# Mutating a minibinder against a TrkA family potassium uptake protein

The starting design is a 72-residue helical minibinder that lies across several β-strands of its target, a TrkA family potassium uptake protein from Chloroflexota.

Target sequence: MVGNSGGWLSFLRRRENPIEVELPSQEVLELAASNPDARPAERVPSAPEESGEAEIESAQTITERTSTVESVTKTSSRAINRVRRKSKKKEFVVIGLGRFGASVAQTLVDYGHNVLALDIDATRVQHLSTTLPHVAQLDATNMDALLQAGVDSFETGVVCIGTDFESGLLACVLLQRLGVKRIVAKARTRTQRDILLRIGVEEVILPEHEAGVRLGRRLEAGNLVDYLEVSDDIGVVEMVAPPALVNHTLAESDMRQRFGLTAMAVRRNDELFVSPSASFRILEGDILVVMGRLEDAERIGE

Starting binder: MSDDEEEERKRRDREKLTEYFLNNFIPKLKEKGYSIEEIIKVFSYFYRMVRRYDNIDSLFKLFDKIAFVLLS

Here is the predicted structure of the unmutated complex.
Amino acid sequence: MVGNSGGWLSFLRRRENPIEVELPSQEVLELAASNPDARPAERVPSAPEESGEAEIESAQTITERTSTVESVTKTSSRAINRVRRKSKKKEFVVIGLGRFGASVAQTLVDYGHNVLALDIDATRVQHLSTTLPHVAQLDATNMDALLQAGVDSFETGVVCIGTDFESGLLACVLLQRLGVKRIVAKARTRTQRDILLRIGVEEVILPEHEAGVRLGRRLEAGNLVDYLEVSDDIGVVEMVAPPALVNHTLAESDMRQRFGLTAMAVRRNDELFVSPSASFRILEGDILVVMGRLEDAERIGE
Amino acid sequence: MSDDEEEERKRRDREKLTEYFLNNFIPKLKEKGYSIEEIIKVFSYFYRMVRRYDNIDSLFKLFDKIAFVLLS
Repeated sequence: MVGNSGGWLSFLRRRENPIEVELPSQEVLELAASNPDARPAERVPSAPEESGEAEIESAQTITERTSTVESVTKTSSRAINRVRRKSKKKEFVVIGLGRFGASVAQTLVDYGHNVLALDIDATRVQHLSTTLPHVAQLDATNMDALLQAGVDSFETGVVCIGTDFESGLLACVLLQRLGVKRIVAKARTRTQRDILLRIGVEEVILPEHEAGVRLGRRLEAGNLVDYLEVSDDIGVVEMVAPPALVNHTLAESDMRQRFGLTAMAVRRNDELFVSPSASFRILEGDILVVMGRLEDAERIGE
Repeated sequence: MSDDEEEERKRRDREKLTEYFLNNFIPKLKEKGYSIEEIIKVFSYFYRMVRRYDNIDSLFKLFDKIAFVLLS
């Protein structure tokens, strides 16, 4: 860390800020600076196939009795709700309504299931109450609150608390004590997954790791230079121009309309062309810097 | 340019990145709701770019565009 950034914490402390800003801790800054210059491929291949494939299949397992061929064809969320269900209606509690948890909850609702969606953040609850039928603000580490919400009556609990592992772990334990038969949890690291599995959580999903591994595998043919994933919705990908785009202009590539991606820059022979025009022609060997969702960037070279 | 002069230039470029980030990014990213972990990812990525590119002025123009999207 110190050798890379010159000591962020030291620099920050010397600079008195009139607006109090919570700054990264020295330990966190040192961890970020000491992370290997992980080429996505090196960090990715050691574990990805089991986790990625299992996580996807696990979601299918959650919906196994409710899925139909029509629901697999990616009809709109409203169209899925209008399809006649032949499978038994199930009951789910989803705890933690970040992007992953909200997507799980909405998908289960779209399939016609009863879903109780819980988050401690009032802003998230207010936002989602317009699209989910049963959303409540609740601290899932509070046993009495879980009982008052009737969580003990649900067969399956999905714990997607991603910002605080200790809270997610405690929520899982409380669901077990309430007699919830099946618990599926989100984790951010393999160590967190191993801990959750050891306490008896049936299934653990590593969605962010799985997505990064899948992107790296698809780009490993030498195209990926580097990437940044800020959130599920926004990131940056640096890639060698795919053959399908070579000798086409940025306009002809139609990245924005087809993929929702923005070409931020092109690197050619050590020169960086920032905000290139729509008429800028992509040449072999160019490195494209595109911004948007990483999963959409996977599809540029198709 | 000698190896010693190039290392000094790279040191100055890292200091410029750190100052740019502290003055232009951290308060705004936190106000926008990015977590400390997300802010560190952005810094680490920008730091890797500074190590790869020799023309830091063009690179900071790119950083400004990325920042504009993140803060929108």

All structures and binding outcomes here are computed rather than measured.

On binder helix 2, Tyr45 rests against target Asp226, Tyr227, Leu228 and Val236 and hydrogen-bonds to Glu238. Binder Arg48 and Arg52 form salt bridges with target Asp226, and Arg52 also reaches Glu238. On helix 3, Leu62, Ile66, Val69 and Leu70 cover a hydrophobic surface that includes target Met264, Leu272 and Met291.

Each trial mutates the parent sequence, meaning the best binder so far.

## Trial 1: Met49→Ile and Leu62→Tyr

With Met49→Ile and Leu62→Tyr, the complex is predicted to be far looser than with the parent sequence, and no reliable pose emerges. Binder Met49 only grazes target Glu238, whereas Leu62 nestles against target Met264, Ala265 and Leu272. A bulky tyrosine with a polar tip may fit that surface poorly, although either mutation could be responsible.

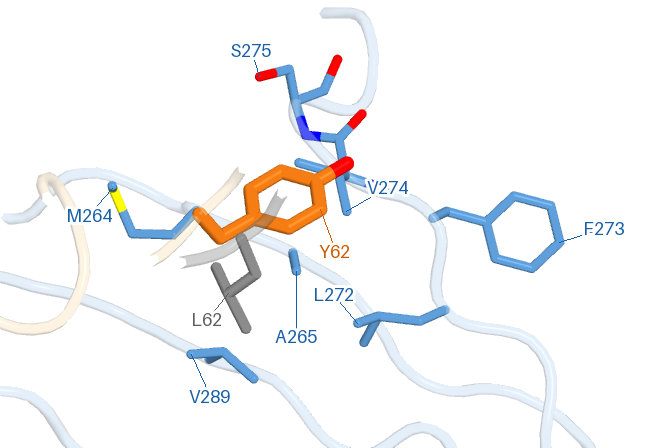
Leu62→Tyr overlaid on the parent pose near target Met264, Ala265 and Leu272, with the old side chain gray, the new one orange and target residues blue. The close-ups each come from a single predicted structure, whose polar contacts are dashed; some don't hold up in repeat predictions, and the text doesn't count them.

## Trial 2: Tyr45→Arg and Met49→Glu

With Tyr45→Arg and Met49→Glu, the binder likely ranks far below the parent sequence. It cannot be placed with confidence. Arginine replaces the ring that covers target Leu228 and Val236, and glutamate puts a negative charge near target Glu238. Lost hydrophobic contact and charge repulsion are both plausible causes.

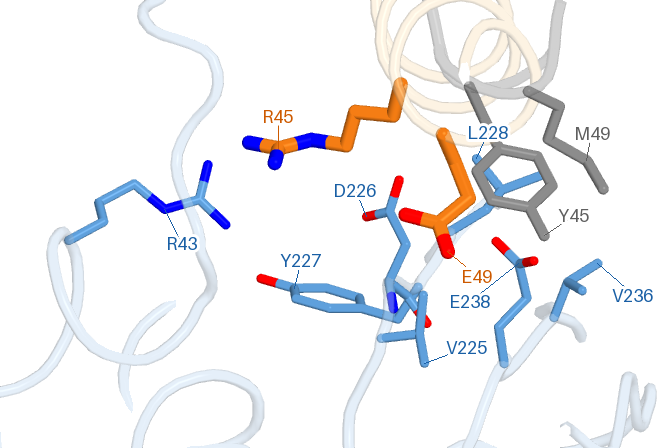
Tyr45→Arg and Met49→Glu overlaid on the parent pose beside target Asp226, Leu228, Val236 and Glu238.

## Trial 3: Asn23→Leu, Lys30→Arg, Phe43→Tyr and Tyr47→Lys

The variant carrying Asn23→Leu, Lys30→Arg, Phe43→Tyr and Tyr47→Lys is predicted to bind less favorably than the parent sequence. None of these positions on helices 1 and 2 touches the target consistently, before or after. The pose shifts and binder Leu62 loses target Ala265, so the effect may be indirect.

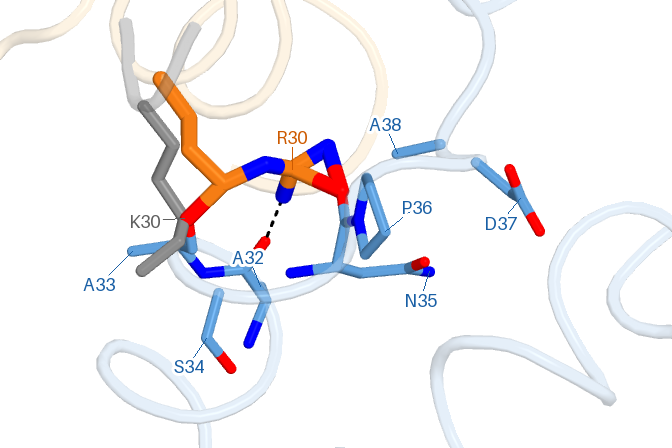
Lys30→Arg near target Ala32, Ala33 and Ser34, with the parent overlaid on the new pose.

## Trial 4: Thr18→Ile and Leu22→Phe

Modeling suggests that, upon Thr18→Ile and Leu22→Phe, the binder loses affinity. Neither helix 1 position makes steady contact in the parent. The new Phe22 reaches target Pro24, but the binder shifts: its Tyr45 loses target Tyr227, and its Leu62 loses target Met264 and Ala265. The peripheral gain apparently fails to repay these central losses.

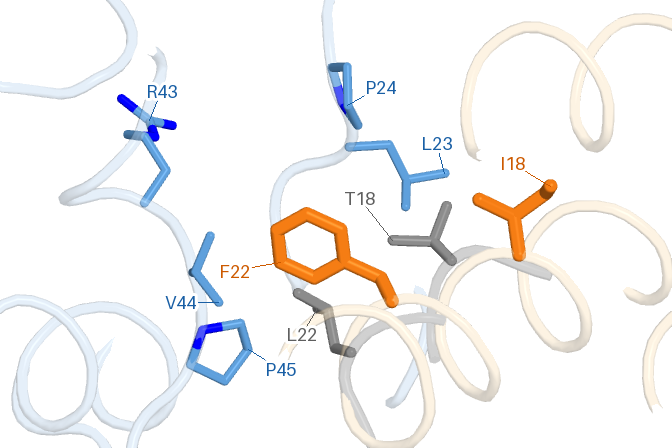
Thr18→Ile and Leu22→Phe near target Leu23 and Pro24, with the parent overlaid on the new pose.

## Trial 5: Arg14→Asn, Glu19→Tyr, Pro27→Met and Phe43→Met

Arg14→Asn, Glu19→Tyr, Pro27→Met and Phe43→Met come next, and predicted affinity worsens sharply. No dependable pose is found. The original residues, three on helix 1 and one on helix 2, have no steady target partners, so contacts do not explain the result.

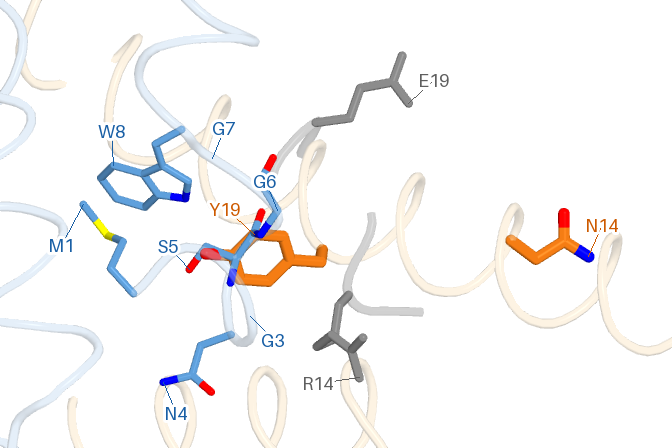
Arg14→Asn and Glu19→Tyr overlaid on the parent pose near target Met1, Asn4 and Trp8.

## Trial 6: Glu38→Gln and Ile40→Glu

The complex bearing Glu38→Gln and Ile40→Glu is predicted to be much looser than the parent complex, and its arrangement is uncertain. In the parent's helix 2, Glu38 touches target Val230, while Ile40 sits among target Pro24, Val28, Leu29 and Ala32. Placing a carboxylate among those nonpolar residues is probably costly, though that mutation is not tested alone.

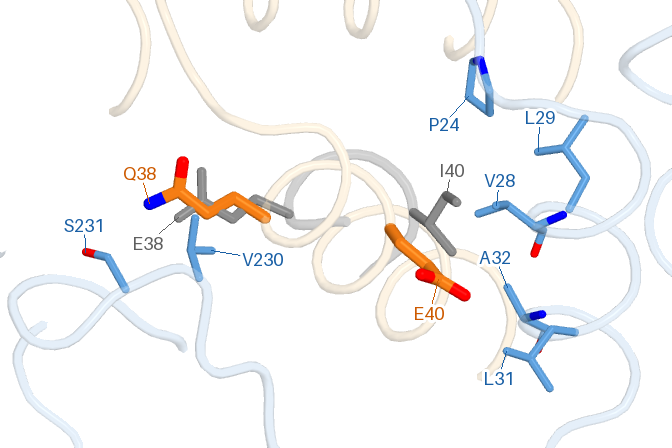
Glu38→Gln and Ile40→Glu overlaid on the parent pose near target Val28, Leu29, Ala32 and Val230.

## Trial 7: Tyr45→Phe and Lys65→Leu

With Tyr45→Phe and Lys65→Leu, the binder likely ranks above the parent sequence. Phe45 gives up the hydrogen bond to target Glu238 but stays against Asp226, Tyr227, Leu228 and Val236. On helix 3, Leu65 gives up the hydrogen bond to target Ser275 but keeps Met264. Both sites may value nonpolar contact over these bonds, although the credit cannot be divided.

The pose also shifts. Binder Ile26, Lys30 and Tyr47 gain target Ala32, Ala33 and Val21, respectively, while binder Arg48 loses its hydrogen bond to the target Tyr227 backbone and binder Leu70 leaves target Ile234. This variant becomes the parent sequence.

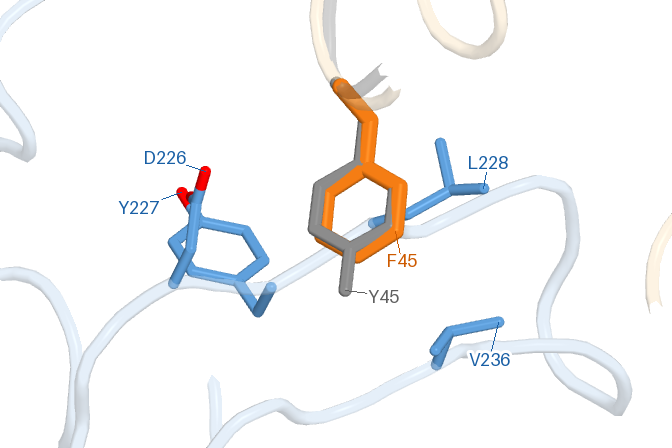
Tyr45→Phe against target Asp226, Tyr227, Leu228 and Val236, with the earlier binder overlaid on the new pose.

## Trial 8: Arg52→Tyr and Ile66→Ala

From simulations, the Arg52→Tyr and Ile66→Ala variant is expected to bind far less favorably than the parent sequence. It adopts a different pose. The salt bridges from binder Arg52 to target Asp226 and Glu238 vanish, and Tyr52 merely brushes target Arg85. Where binder Ile66 meets target Val236, the smaller alanine touches Met291 instead. Losing charge pairing and hydrophobic bulk together may release both helices.

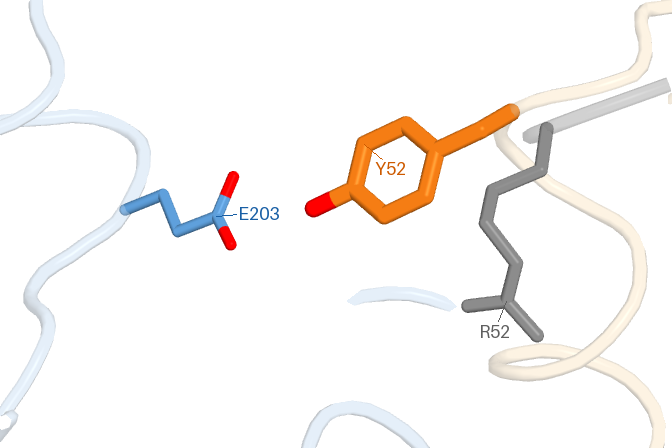
Arg52→Tyr near target Glu203, with the parent overlaid on the new pose.

## Trial 9: Phe60→Arg and Asp64→Tyr

Upon Phe60→Arg and Asp64→Tyr, the modeled binder loses affinity. These helix 3 positions have no steady target contacts in the parent. The variant sits differently, with Tyr64 against target Pro24 and Leu29 and Arg60 just reaching target Ala33. The new contacts seem to belong to a less favorable arrangement overall.

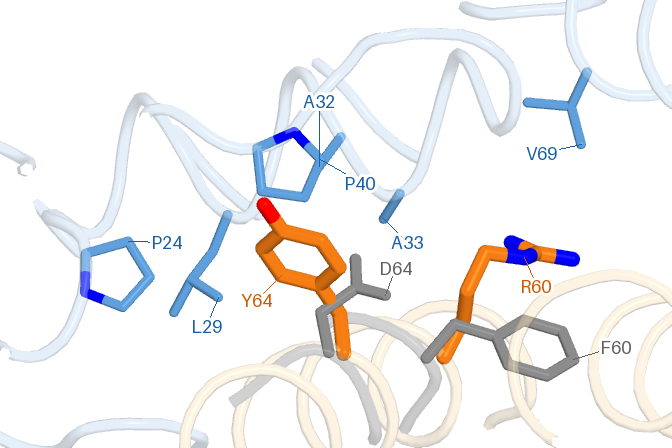
Phe60→Arg and Asp64→Tyr near target Pro24, Leu29 and Ala33, with the parent overlaid on the new pose.

## Trial 10: Tyr47→Trp, Arg52→Glu, Asp57→Ser and Leu70→Tyr

For Tyr47→Trp, Arg52→Glu, Asp57→Ser and Leu70→Tyr, predicted affinity falls steeply. The variant has no trustworthy pose. Glu52 reverses the charge facing target Asp226 and Glu238, probably turning attraction into repulsion. Larger rings also replace binder Tyr47, beside target Val21 and Glu22, and binder Leu70, beside target Val230 and Met291, so crowding may contribute. Binder Asp57 has no steady partner to lose.

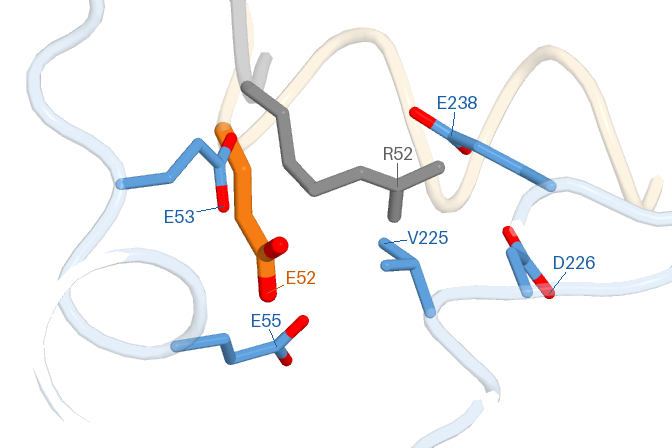
Arg52→Glu overlaid on the parent pose beside target Asp226 and Glu238.

## Trial 11: Val42→Ile and Tyr47→Arg

With Val42→Ile and Tyr47→Arg, the complex is predicted to be tighter than with the parent sequence. On helix 2, Ile42 keeps the contact with target Leu228 and may fill the space better with its extra carbon. Arg47 trades the ring's contacts with target Val21 and Glu22 for a salt bridge to Glu22. Either could help, even as the pose shifts and binder Lys30 leaves target Ala33. Both mutations join the parent sequence.

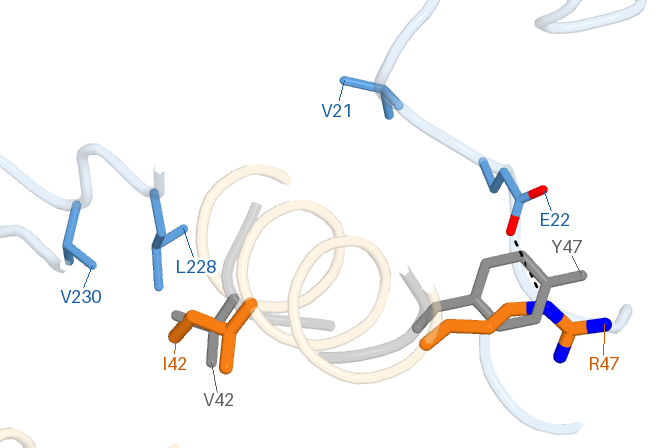
Val42→Ile and Tyr47→Arg beside target Leu228, Val230, Val21 and Glu22.

## Trial 12: Ile26→Val, Ile42→Val, Ser44→Glu and Leu65→Val

With Ile26→Val, Ile42→Val, Ser44→Glu and Leu65→Val, the binder likely ranks below the parent sequence. Val42 and Val65 still touch target Leu228 and Met264, respectively, but shorter side chains may cover them less fully. Position 26 makes no steady contact either way, and Glu44 picks up target Pro36. As the pose shifts, target Val230 gains binder Glu38 and loses binder Leu70, a less hydrophobic pairing.

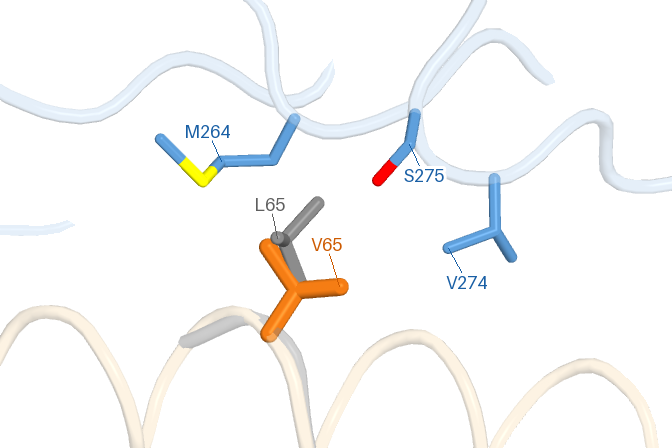
Leu65→Val near target Met264, Val274 and Ser275, with the parent overlaid on the new pose.

## Trial 13: Glu15→Lys and Tyr20→Arg

In simulations, the Glu15→Lys and Tyr20→Arg variant is predicted to bind less favorably than the parent sequence. Both helix 1 positions remain without steady target contacts. A shift separates binder Leu62 from target Val289, but also brings binder Ile42 onto target Val230 and moves binder Asp54 away from the like-charged target Asp270. These mixed changes offer no clear explanation.

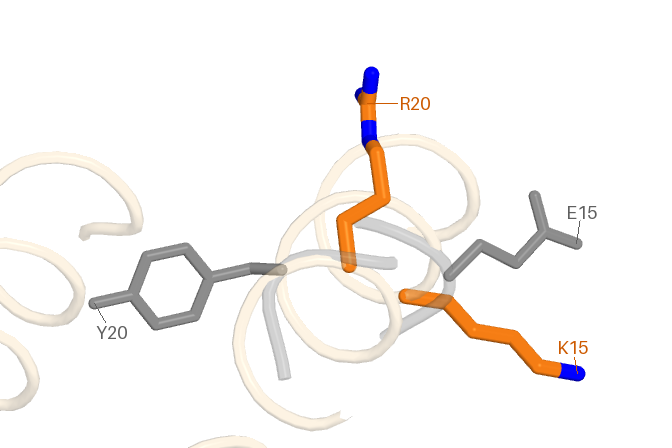
Glu15→Lys and Tyr20→Arg, with the parent overlaid on the new pose and no target residue near enough to draw.

## Trial 14: Arg48→Asn, Ser58→Met, Leu59→Phe and Leu65→Met

Modeling suggests that Arg48→Asn, Ser58→Met, Leu59→Phe and Leu65→Met together cost the binder much of its affinity. Its placement becomes unreliable. Neutral Asn48 cannot keep the salt bridge to target Asp226. Binder positions 58 and 59 both adjoin target Leu272, where two larger side chains may crowd each other, and flexible methionine replaces the leucine against target Met264. Any of these could contribute.

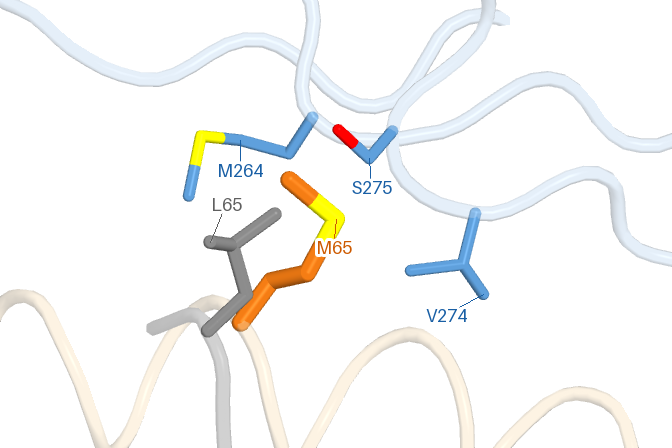
Leu65→Met overlaid on the parent pose near target Met264, Val274 and Ser275.

## Trial 15: Glu7→Ile, Glu15→Lys, Ser58→Pro and Ala67→Val

With Glu7→Ile, Glu15→Lys, Ser58→Pro and Ala67→Val, predicted affinity improves. Only position 58 steadily touches the target, meeting Leu272 both before and after. Proline offers a compact nonpolar ring and can suit the start of a helix, which may help here in helix 3, but its effect is not isolated. The pose shifts, and binder Tyr53 loses target Glu238. Glu15→Lys also appears in trial 13, with the opposite outcome, so its own contribution is unclear. All four mutations are kept.

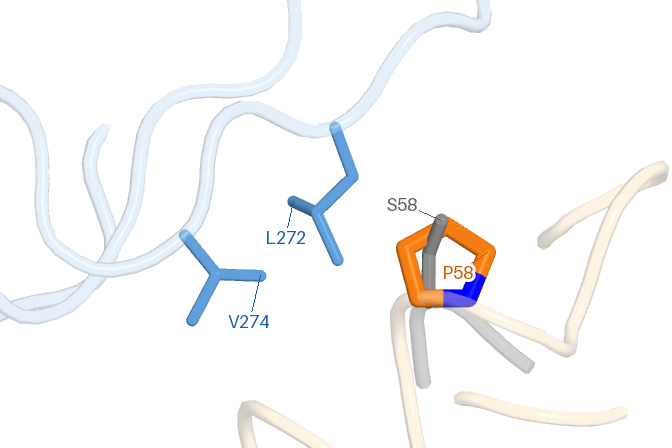
Ser58→Pro beside target Leu272 and Val274, with the earlier binder overlaid on the new pose.

## The resulting design

The best design combines the mutations of trials 7, 11 and 15. It is predicted to bind far better than the starting design, with a confidently modeled interface.

Final binder: MSDDEEIERKRRDRKKLTEYFLNNFIPKLKEKGYSIEEIIKIFSFFRRMVRRYDNIDPLFKLFDLIVFVLLS

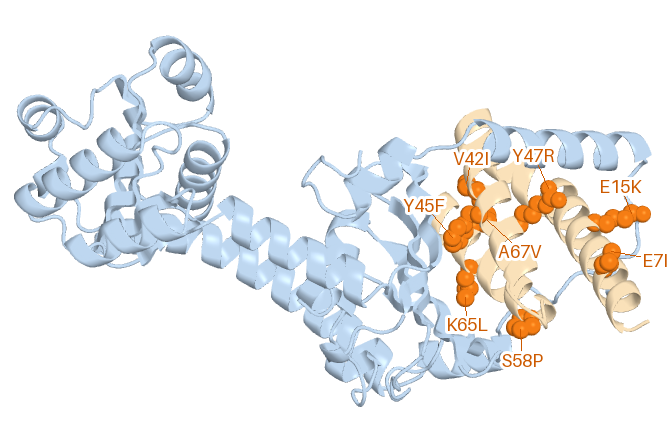
The final complex, with the target pale blue, the binder pale orange and side chains that differ from the start as orange spheres.

## What this target wants from a binder

The predictions favor a broad hydrophobic face across the target's strands. On binder helix 2, Ile42 meets target Leu228, and Phe45 covers target Tyr227, Leu228 and Val236 without needing a hydroxyl. On helix 3, compact Pro58 and aliphatic Leu59 meet target Leu272. Binder Leu62 and Leu65 cover target Met264, while binder Ile66, Val69 and Leu70 surround target Met291.

Beside this face, the predictions favor arginines at binder positions 48 and 52, paired with target Asp226 and, for Arg52, Glu238. Binder Arg47 is less certain, because its salt bridge to target Glu22 is not among the final design's contacts.

The models disfavor variants that remove those two central arginines, put charge at binder positions 40 or 45, shrink the side chains at 42, 65 or 66, or put larger rings at 59, 62 or 70. New peripheral contacts are also no benefit when the central ones suffer. Because every trial combines mutations, these preferences remain inferences about individual positions.